# Shaping an antibody against a pyridoxamine 5'-phosphate oxidase family protein

The starting design is an antibody Fv aimed at a bacterial protein of the pyridoxamine 5'-phosphate oxidase family. Every structure and binding effect here is computed, not measured.

Target: MTTRKGPWSPDQLERFLADTRVPMRLACNGASGHPVIASLWFLSLEDRLWCATQRSARIVSHLTRDPRCAFEIAEDRPPYHGVRGQGRVRIHDERGEPILRRLIERYLGGSDSDFARWLIARAEGETALSIEPRTLLSWDYRERMEGAA

Starting design: VH: EVQLQESGPSLVKPSQTLSLTCSVTGDSITNNFWSWIRKFPGNKLEYMGYINFIGTTFYHPSLKSRISITRDTSKNQYYLQLNSVTTEDTATYYCARAMFDYWGQGTSVTVSS VL: DIVLTQSPATLSVTPGDSVSLSCRASQSVKKLLHWYQQKSHESPRLLIKYAQEIVSGIPSRFSGSGSGTDFTLSINSVETEDFGMYFCQQFFDEDMTFGGGTKLEIK

A model of the two together, with the target as the first chain:
């Protein structure tokens, strides 16, 4: 059960997550007890938020030890709007390449660019992270900021 | 057309910090990853590291204790800092885009007392 | 560390000769290897990407081949503008290592 707060309906939230190309900021508990933050491409699928990263990335080891996370997906230019939340991460080694390919399509347009090809060529080392949201808070200052010009 | 231009001092004293700027036009530094490479007087090329499209860095292990790569997305610029330089850091420094299709002209840096 | 060894270190040829330059990796880099030309006082120029793909604008006398650990840059009928340094670079890992280079010079 996901707790939802803020002005957006479930449909508005789903549309924002589908349409935005702003990366997710994902926070987790580091080994020292201090929070750790990483920026990741994301997509919404199967009622979860999905990311891909190299299996060797330090955030994977932190999330293996403690799957609790917080995240934010927000426009960093006026008019400001977005969503933040908390949840739990699951690690899916078998889904790394499929999720990576969907993220490449989403963020790079699926072209045969040399950059996209490099990401795909390294896909054997990729793992997928799925986030089950426990809380989601939207905010939307578009009307207020349009008035402020 | 993508263009990269290095700028910074041509002379740095030993033990100081070398600071270089790469100015990018024709592409956003929030796309791809962006690299620093240097060429030593003996024609040896060394990859120094990158900053990627979401601000994450990689540094070559031989430089990891001394190097910092940062960016300013509002200026479409990224930066190299190399601390505690010695005469062995004398080189031509290049910035380059991701898959190395576009390079800056290079800037010559001499480390000398 | 992935080490790239280029051979020969220097190759002296007459214009019109056909030549092959070798790059050997200490471990497989699949096809994740680029070839560059660098003339005096110029930035490196990407010639061949992904081991075998000629870059737009590069003369067709250049070609690349190989996969895994053994790679070759071939120049069919060397022209006077081809003299200079040639480097290979792996991008299989994030170290992005360059080879030591081959100098192509006029005999």
């Amino acid at each position: 059960m996901t707790t939802r707060k803020g002005p957006w309906s479930p449909d508005q939230l789903e549309r924002f997550l589908a349409d935005t190309r702003v990366p997710m900021r994902l926070a987790c508990n580091g080994a020292s007890g201090h929070p750790v933050i990483a920026s990741l491409w994301f997509l919404s699928l199967e009622d979860r938020l999905w990311c891909a990263t190299q299996r060797s990335a330090r955030i994977v080891s932190h999330l293996t030890r403690d799957p609790r996370c917080a995240f934010e997906i927000a426009e960093d230019r006026p008019p400001y709007h977005g969503v933040r939340g908390q949840g739990r991460v699951r690690i899916h080694d078998e889904r790394g390449e499929p999720i990576l390919r969907r993220l490449i399509e989403r963020y790079l347009g699926g072209s045969d660019s040399d950059f996209a090809r490099w990401l795909i060529a390294r896909a054997e080392g990729e793992t997928a992270l799925s986030i089950e949201p426990r809380t989601l808070l939207s905010w939307d200052y578009r009307e207020r900021m349009e008035g402020a010009a | 057309e993508v263009q990269l231009q290095e700028s910074g001092p041509s002379l740095v004293k030993p033990s100081q910090t070398l600071s270089l700027t790469c100015s990018v036009t024709g592409d956003s530094i929030t796309n791809n990853f962006w690299s620093w490479i240097r060429k030593f007087p003996g024609n040896k090329l060394e990859y120094m590291g990158y900053i990627n499209f979401i601000g994450t860095t990689f540094y070559h292990p031989s430089l990891k204790s001394r190097i910092s790569i940062t960016r300013d997305t509002s200026k479409n610029q990224y930066y190299l800092q190399l601390n505690s330089v010695t005469t062995e850091d004398t080189a031509t420094y290049y910035c380059a885009r991701a898959m190395f299709d576009y390079w800056g002209q290079g800037t010559s840096v001499t480390v000398s007392s | 560390d992935i080490v790239l060894t280029q051979s020969p270190a220097t190759l002296s040829v007459t214009p019109g000769d056909s030549v092959s330059l070798s790059c050997r990796a200490s471990q497989s880099v699949k096809k994740l290897l680029h070839w560059y030309q660098q003339k005096s006082h110029e930035s490196p120029r990407l010639l061949i990407k992904y081991a075998q793909e000629i870059v737009s604008g590069i003369p067709s006398r250049f070609s690349g081949s190989g996969s895994g650990t053994d790679f070759t840059l071939s120049i069919n009928s060397v022209e006077t503008e081809d003299f200079g340094m040639y480097f290979c670079q792996q991008f299989f890992d994030e170290d992005m290592t360059f080879g030591g280079g081959t100098k192509l010079e006029i005999k």

H: and L: mark the antibody's heavy and light chains, each numbered sequentially; residues without a prefix belong to the target.

The antibody sits across a helical stretch running from D114 to E124. H:N32, H:F33 and H:F53 gather around F115, while H:F33, H:M99, L:F91 and L:M96 surround W118. H:I54 reaches P23 and S39. The light chain adds salt bridges to D114, R117, R122 and E124. This design is our first lead.

## 1. H:33, H:53 and L:30

The changes are F to I at H:33, F to T at H:53 and K to A at L:30. H:F33 rests on F115 and W118, H:F53 on W41 and F115, and L:K30 pairs with E124. Is this candidate predicted to bind more tightly or more loosely than the current lead?

Far more loosely. No reliable pose emerges. Removing both rings and a charge together may cost too much, though no single change can be blamed.

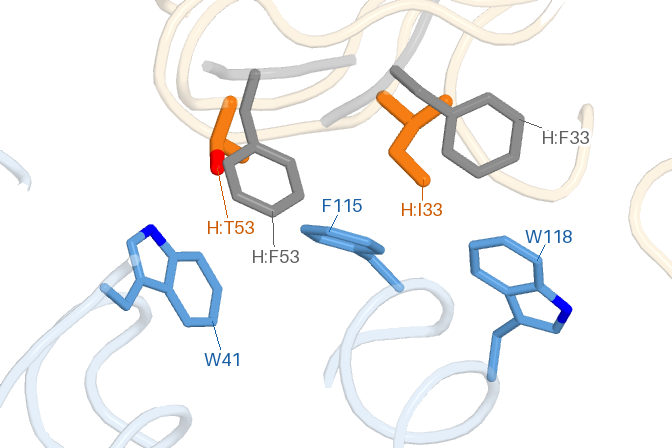
F to I at H:33 and F to T at H:53 beside W41, F115 and W118, with old side chains gray, new ones orange and target residues blue. Throughout, dashed lines are the polar contacts of just the one model drawn; the description keeps to bonds found in a majority of the models.

## 2. H:56 and L:93

Next come T to N at H:56 and D to T at L:93, where neither old residue touches the target steadily. Would you call the predicted binding better, worse or tied?

Better, and this becomes the current lead. H:N56 hydrogen-bonds to the backbone of S39, and H:I54 now also meets L40. L:T93 makes no steady contact, and L:E94 loses its salt bridge to R122. The amide plausibly anchors the heavy-chain loop to the target's strand, although the changes are not tested separately.

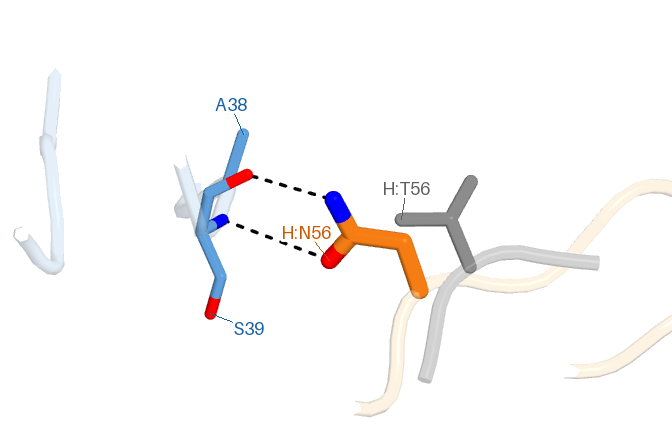
T to N at H:56, near A38 and S39.

## 3. L:30, L:49 and L:91

This candidate has K to V at L:30, K to V at L:49 and F to W at L:91. The lysines pair with E124 and D114 respectively; L:F91 lies against W118 and hydrogen-bonds to it through its backbone. What happens to predicted binding?

It becomes much weaker, with no dependable pose. Valine cannot form salt bridges, and tryptophan may crowd W118, but either explanation is a guess.

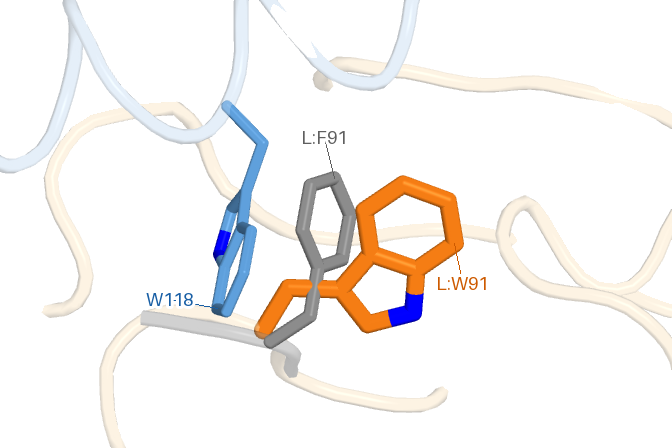
F to W at L:91 beside W118, with the candidate laid onto the earlier design's pose.

## 4. H:56 and L:96

Take N to F at H:56, which bonds to the S39 backbone, and M to W at L:96, which touches W118. Is the candidate predicted to at least match the current lead?

No, it falls far short. H:F56 leans on S39 but cannot hydrogen-bond, L:W96 still touches W118, and H:D101 comes near the similarly charged D114. The lost polar anchor or the added bulk could be responsible.

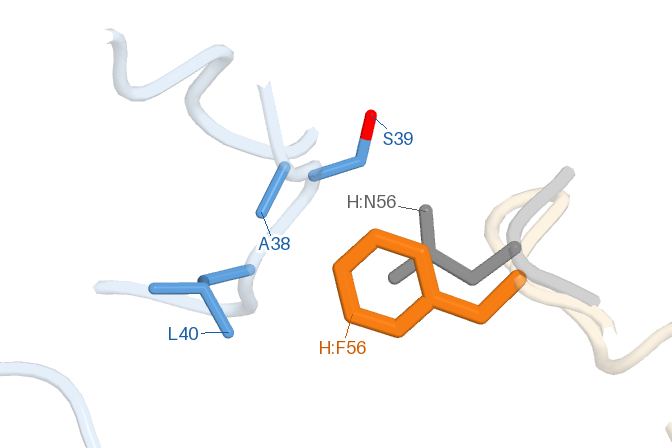
N to F at H:56, near A38, S39 and L40.

## 5. H:33, L:32 and L:91

Here we have F to L at H:33, L to I at L:32 and F to S at L:91. H:F33 covers F115 and W118, L:L32 touches A121, and L:F91 meets W118 with ring and backbone. Is predicted recognition compromised?

No, it is about the same, and the lead stays. H:L33 reaches both target rings, L:I32 adds R122, and L:S91 keeps the backbone bond while adding a side-chain hydrogen bond to W118. Some contacts with D114 disappear, perhaps offsetting the gains. Neither phenylalanine appears essential.

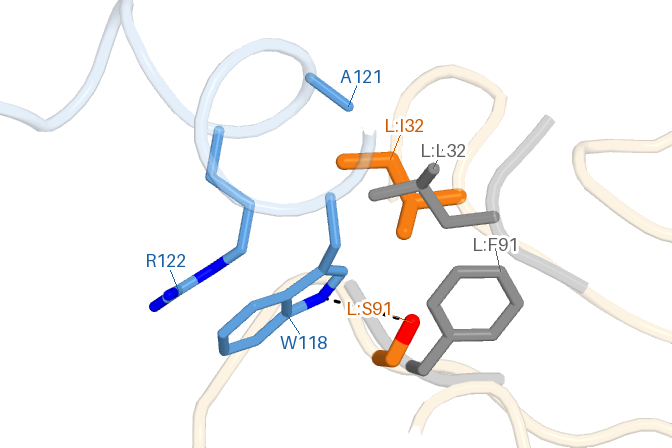
L to I at L:32 and F to S at L:91, with W118, A121 and R122.

## 6. L:49 and L:53

Consider K to R at L:49, which lies against D114 and pairs with it, and E to Y at L:53, which pairs with R117. Might this reduce the predicted hold?

Yes, the hold is reduced. L:R49 keeps the salt bridge, but L:Y53 finds no steady partner, and L:Y50 loses its packing on D114 and R117 and its bond to the W118 backbone. Leaving R117 without its acid is a likely contributor.

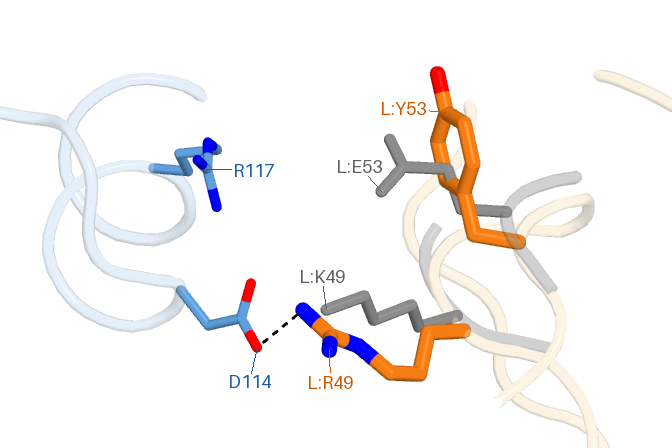
K to R at L:49 and E to Y at L:53, with D114 and R117.

## 7. H:33, H:53 and H:99

The changes are F to E at H:33, F to K at H:53 and M to V at H:99. The phenylalanines cover W41, F115 and W118 between them; the methionine touches D114 and W118. Do you expect a tighter or a looser binder?

The prediction is far looser, with no trustworthy pose. Burying charges against aromatic rings probably costs their water contacts with little in return, though the valine may also matter.

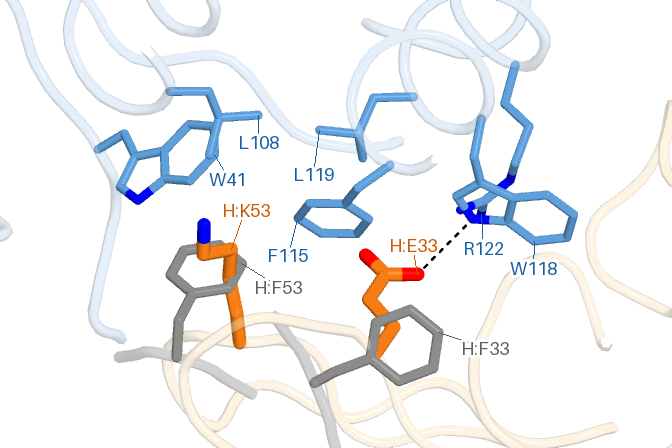
F to E at H:33 and F to K at H:53, among W41, L108, F115, W118, L119 and R122.

## 8. L:32 and L:50

This candidate combines L to I at L:32, which touches A121, with Y to R at L:50. The tyrosine lies along D114 and R117 and bonds to the backbones of D114 and W118. Is predicted binding better, worse or tied?

Much worse. L:I32 still touches A121. L:R50 pairs with D114, but loses the backbone bonds and presses a positive charge against R117. Since candidate 5 tolerates the isoleucine, arginine is the likelier cause.

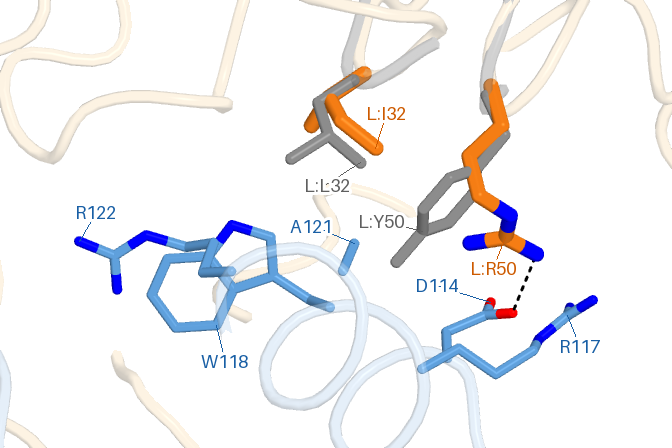
Y to R at L:50 and L to I at L:32, with D114, R117, W118, A121 and R122.

## 9. H:32, H:33 and H:53

Now try N to E at H:32, F to L at H:33 and F to V at H:53. The asparagine only grazes F115; the phenylalanines both touch it, also reaching W118 and W41 respectively. What follows for predicted binding?

It becomes stronger, giving a new lead. H:E32 hydrogen-bonds to the backbones of D114 and F115, despite the nearby negative charge of D114. An acid suits the exposed backbone NH groups typical of a helix's first turn.

H:L33 keeps both rings and H:V53 keeps F115. The smaller side chains may let their neighbours settle closer: H:Y50 meets W118, H:N52 meets F115 and H:I54 meets W41. L:K49 lets go of D114, as does the L:Y50 backbone bond. The credit belongs to the combination.

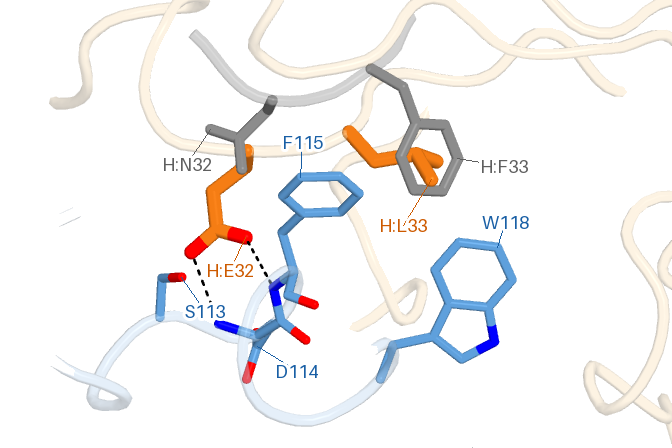
N to E at H:32 and F to L at H:33, with S113, D114, F115 and W118.

## 10. H:32, H:101 and L:32

The changes are E to D at H:32, D to E at H:101 and L to F at L:32. H:E32 holds the helix backbone, H:D101 sits near D114, and L:L32 touches A121 and R122. Does predicted binding at least equal the current lead's?

No, it is far below. H:D32 merely brushes F115, H:E101 makes no steady contact, and L:F32 keeps only A121. L:F92 loses a backbone bond to R122, and the return of the L:K49–D114 salt bridge does not compensate. Aspartate may be too short to reach the helix backbone.

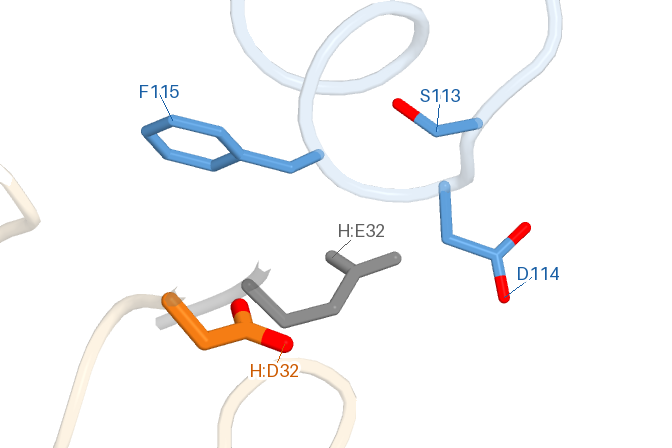
E to D at H:32, near S113, D114 and F115.

## 11. H:32, H:53 and L:53

Take E to H at H:32, V to Y at H:53 and E to Q at L:53. These residues currently hold the D114 and F115 backbones, touch F115 and pair with R117, respectively. Does predicted recognition suffer?

Yes, severely. H:H32 and L:Q53 only skim F115 and R117. H:Y53 reaches W41 and F115, but H:Y50 and H:N52 lose their contacts. L:K49 and L:Y50 regain D114, to no avail. Losing both acids probably outweighs the added ring.

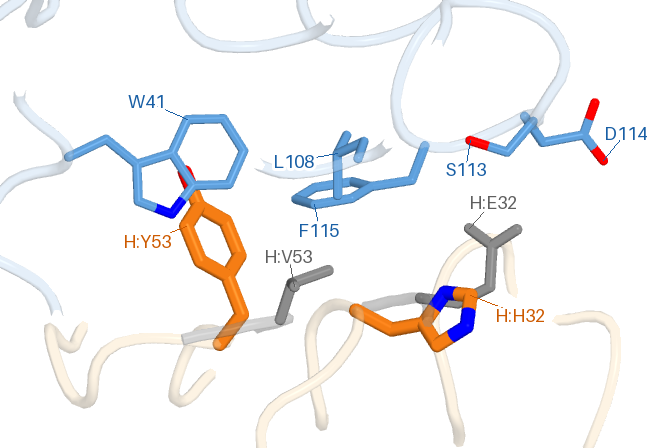
E to H at H:32 and V to Y at H:53, with W41, L108, S113, D114 and F115.

## 12. H:52, L:91 and L:94

Next are N to E at H:52, F to S at L:91 and E to D at L:94. H:N52 touches F115; L:F91 and L:E94 both lie against W118, the former also bonding through its backbone. Could this loosen the predicted hold?

No, it becomes firmer, and the candidate takes the lead. H:E52 still touches F115, L:S91 keeps the backbone bond, and L:D94 forms a salt bridge with R122. That pairing is a plausible source of the gain, though it is not isolated.

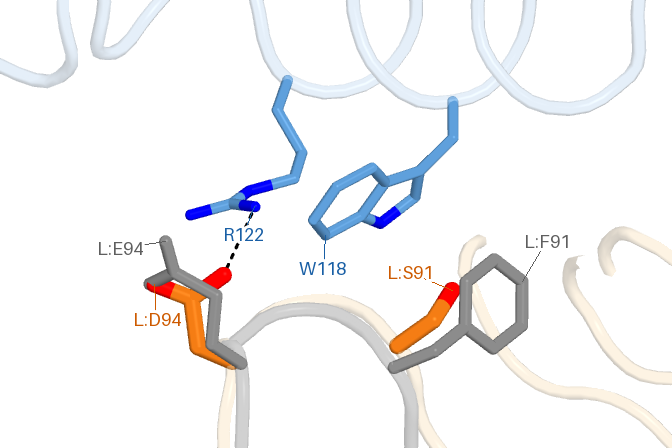
F to S at L:91 and E to D at L:94, with W118 and R122.

## 13. L:50 and L:92

This candidate has Y to H at L:50, which rests on R117, and F to D at L:92, whose backbone bonds to R122. Is it predicted to be tighter or looser?

Looser. L:D92 keeps the backbone bond, but L:H50 has no steady contact, and the L:K30–E124 and L:E53–R117 salt bridges vanish. The tyrosine may help seat this edge of the interface.

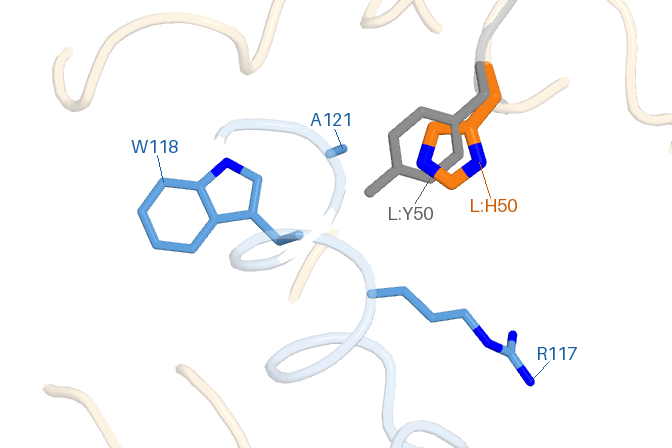
Y to H at L:50, near R117, W118 and A121.

## 14. H:99, L:32 and L:92

The changes are M to P at H:99, L to I at L:32 and F to Y at L:92. The old residues touch W118, touch A121 and R122, and bond to R122 through the backbone, respectively. Is the prediction better, worse or tied?

Roughly tied, so the lead stays. H:P99 trades W118 for D114, while L:I32 and L:Y92 preserve the old contacts, which may explain the balance.

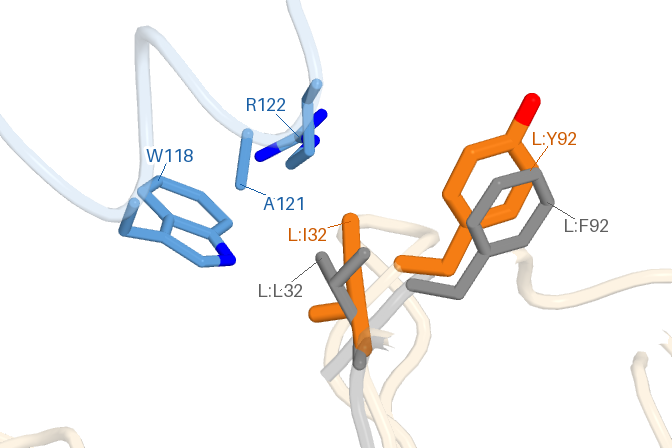
L to I at L:32 and F to Y at L:92, with W118, A121 and R122.

## 15. H:99 and L:92

Here M to P at H:99, which touches W118, comes with F to Y at L:92, whose backbone bonds to R122. How does predicted binding respond?

It is essentially unchanged, and the lead stays. Proline again meets D114, and tyrosine keeps the backbone bond. Comparison with candidate 14 suggests that leucine and isoleucine are about interchangeable at L:32.

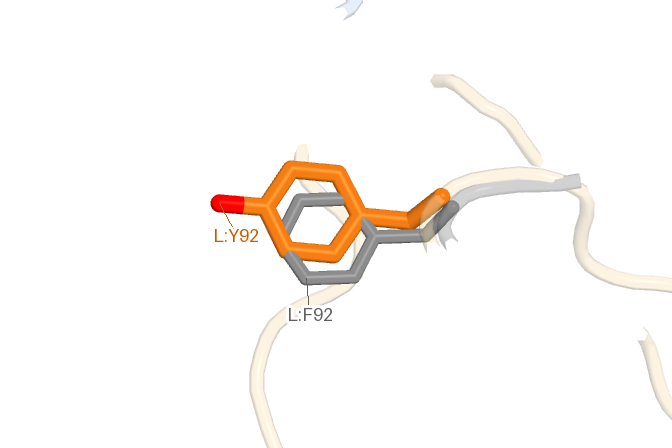
F to Y at L:92, with no target residue close enough to be drawn.

## What this target wants

Candidate 12 is the best overall, carrying the changes from candidates 2, 9 and 12. It has a confidently modelled interface and is predicted to bind far better than the start.

Final design: VH: EVQLQESGPSLVKPSQTLSLTCSVTGDSITNELWSWIRKFPGNKLEYMGYIEVIGNTFYHPSLKSRISITRDTSKNQYYLQLNSVTTEDTATYYCARAMFDYWGQGTSVTVSS VL: DIVLTQSPATLSVTPGDSVSLSCRASQSVKKLLHWYQQKSHESPRLLIKYAQEIVSGIPSRFSGSGSGTDFTLSINSVETEDFGMYFCQQSFTDDMTFGGGTKLEIK

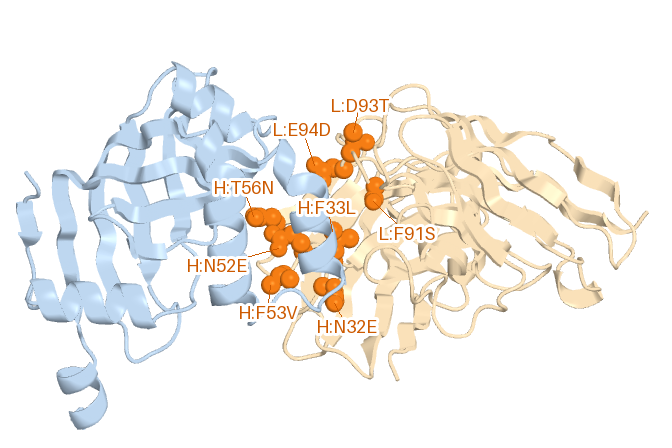
The final complex, with the target pale blue, the antibody pale orange and side chains that differ from the start as orange spheres.

The predictions favor a hydrophobic core around F115 and W118, with leucine at H:33, valine at H:53, tyrosine at H:50 and methionine at L:96. H:I54 extends it to P23 and S39 through W41. Serine suffices at L:91, where the backbone bonds to W118, and either leucine or isoleucine covers A121 from L:32.

Around that core, they favor polar groups with suitable reach: glutamate at H:32 for the D114 and F115 backbones, and asparagine at H:56 for the S39 backbone. H:R97 pairs with D114, L:E53 with R117, L:D94 with R122 and L:K30 with E124, while L:Y50 lies against R117.

They disfavor combinations that shorten or neutralize H:32, remove the acid at L:53, replace L:Y50, put charges at H:33 and H:53, or add tryptophan beside W118. Because the changes come in groups, each single-position preference remains an inference.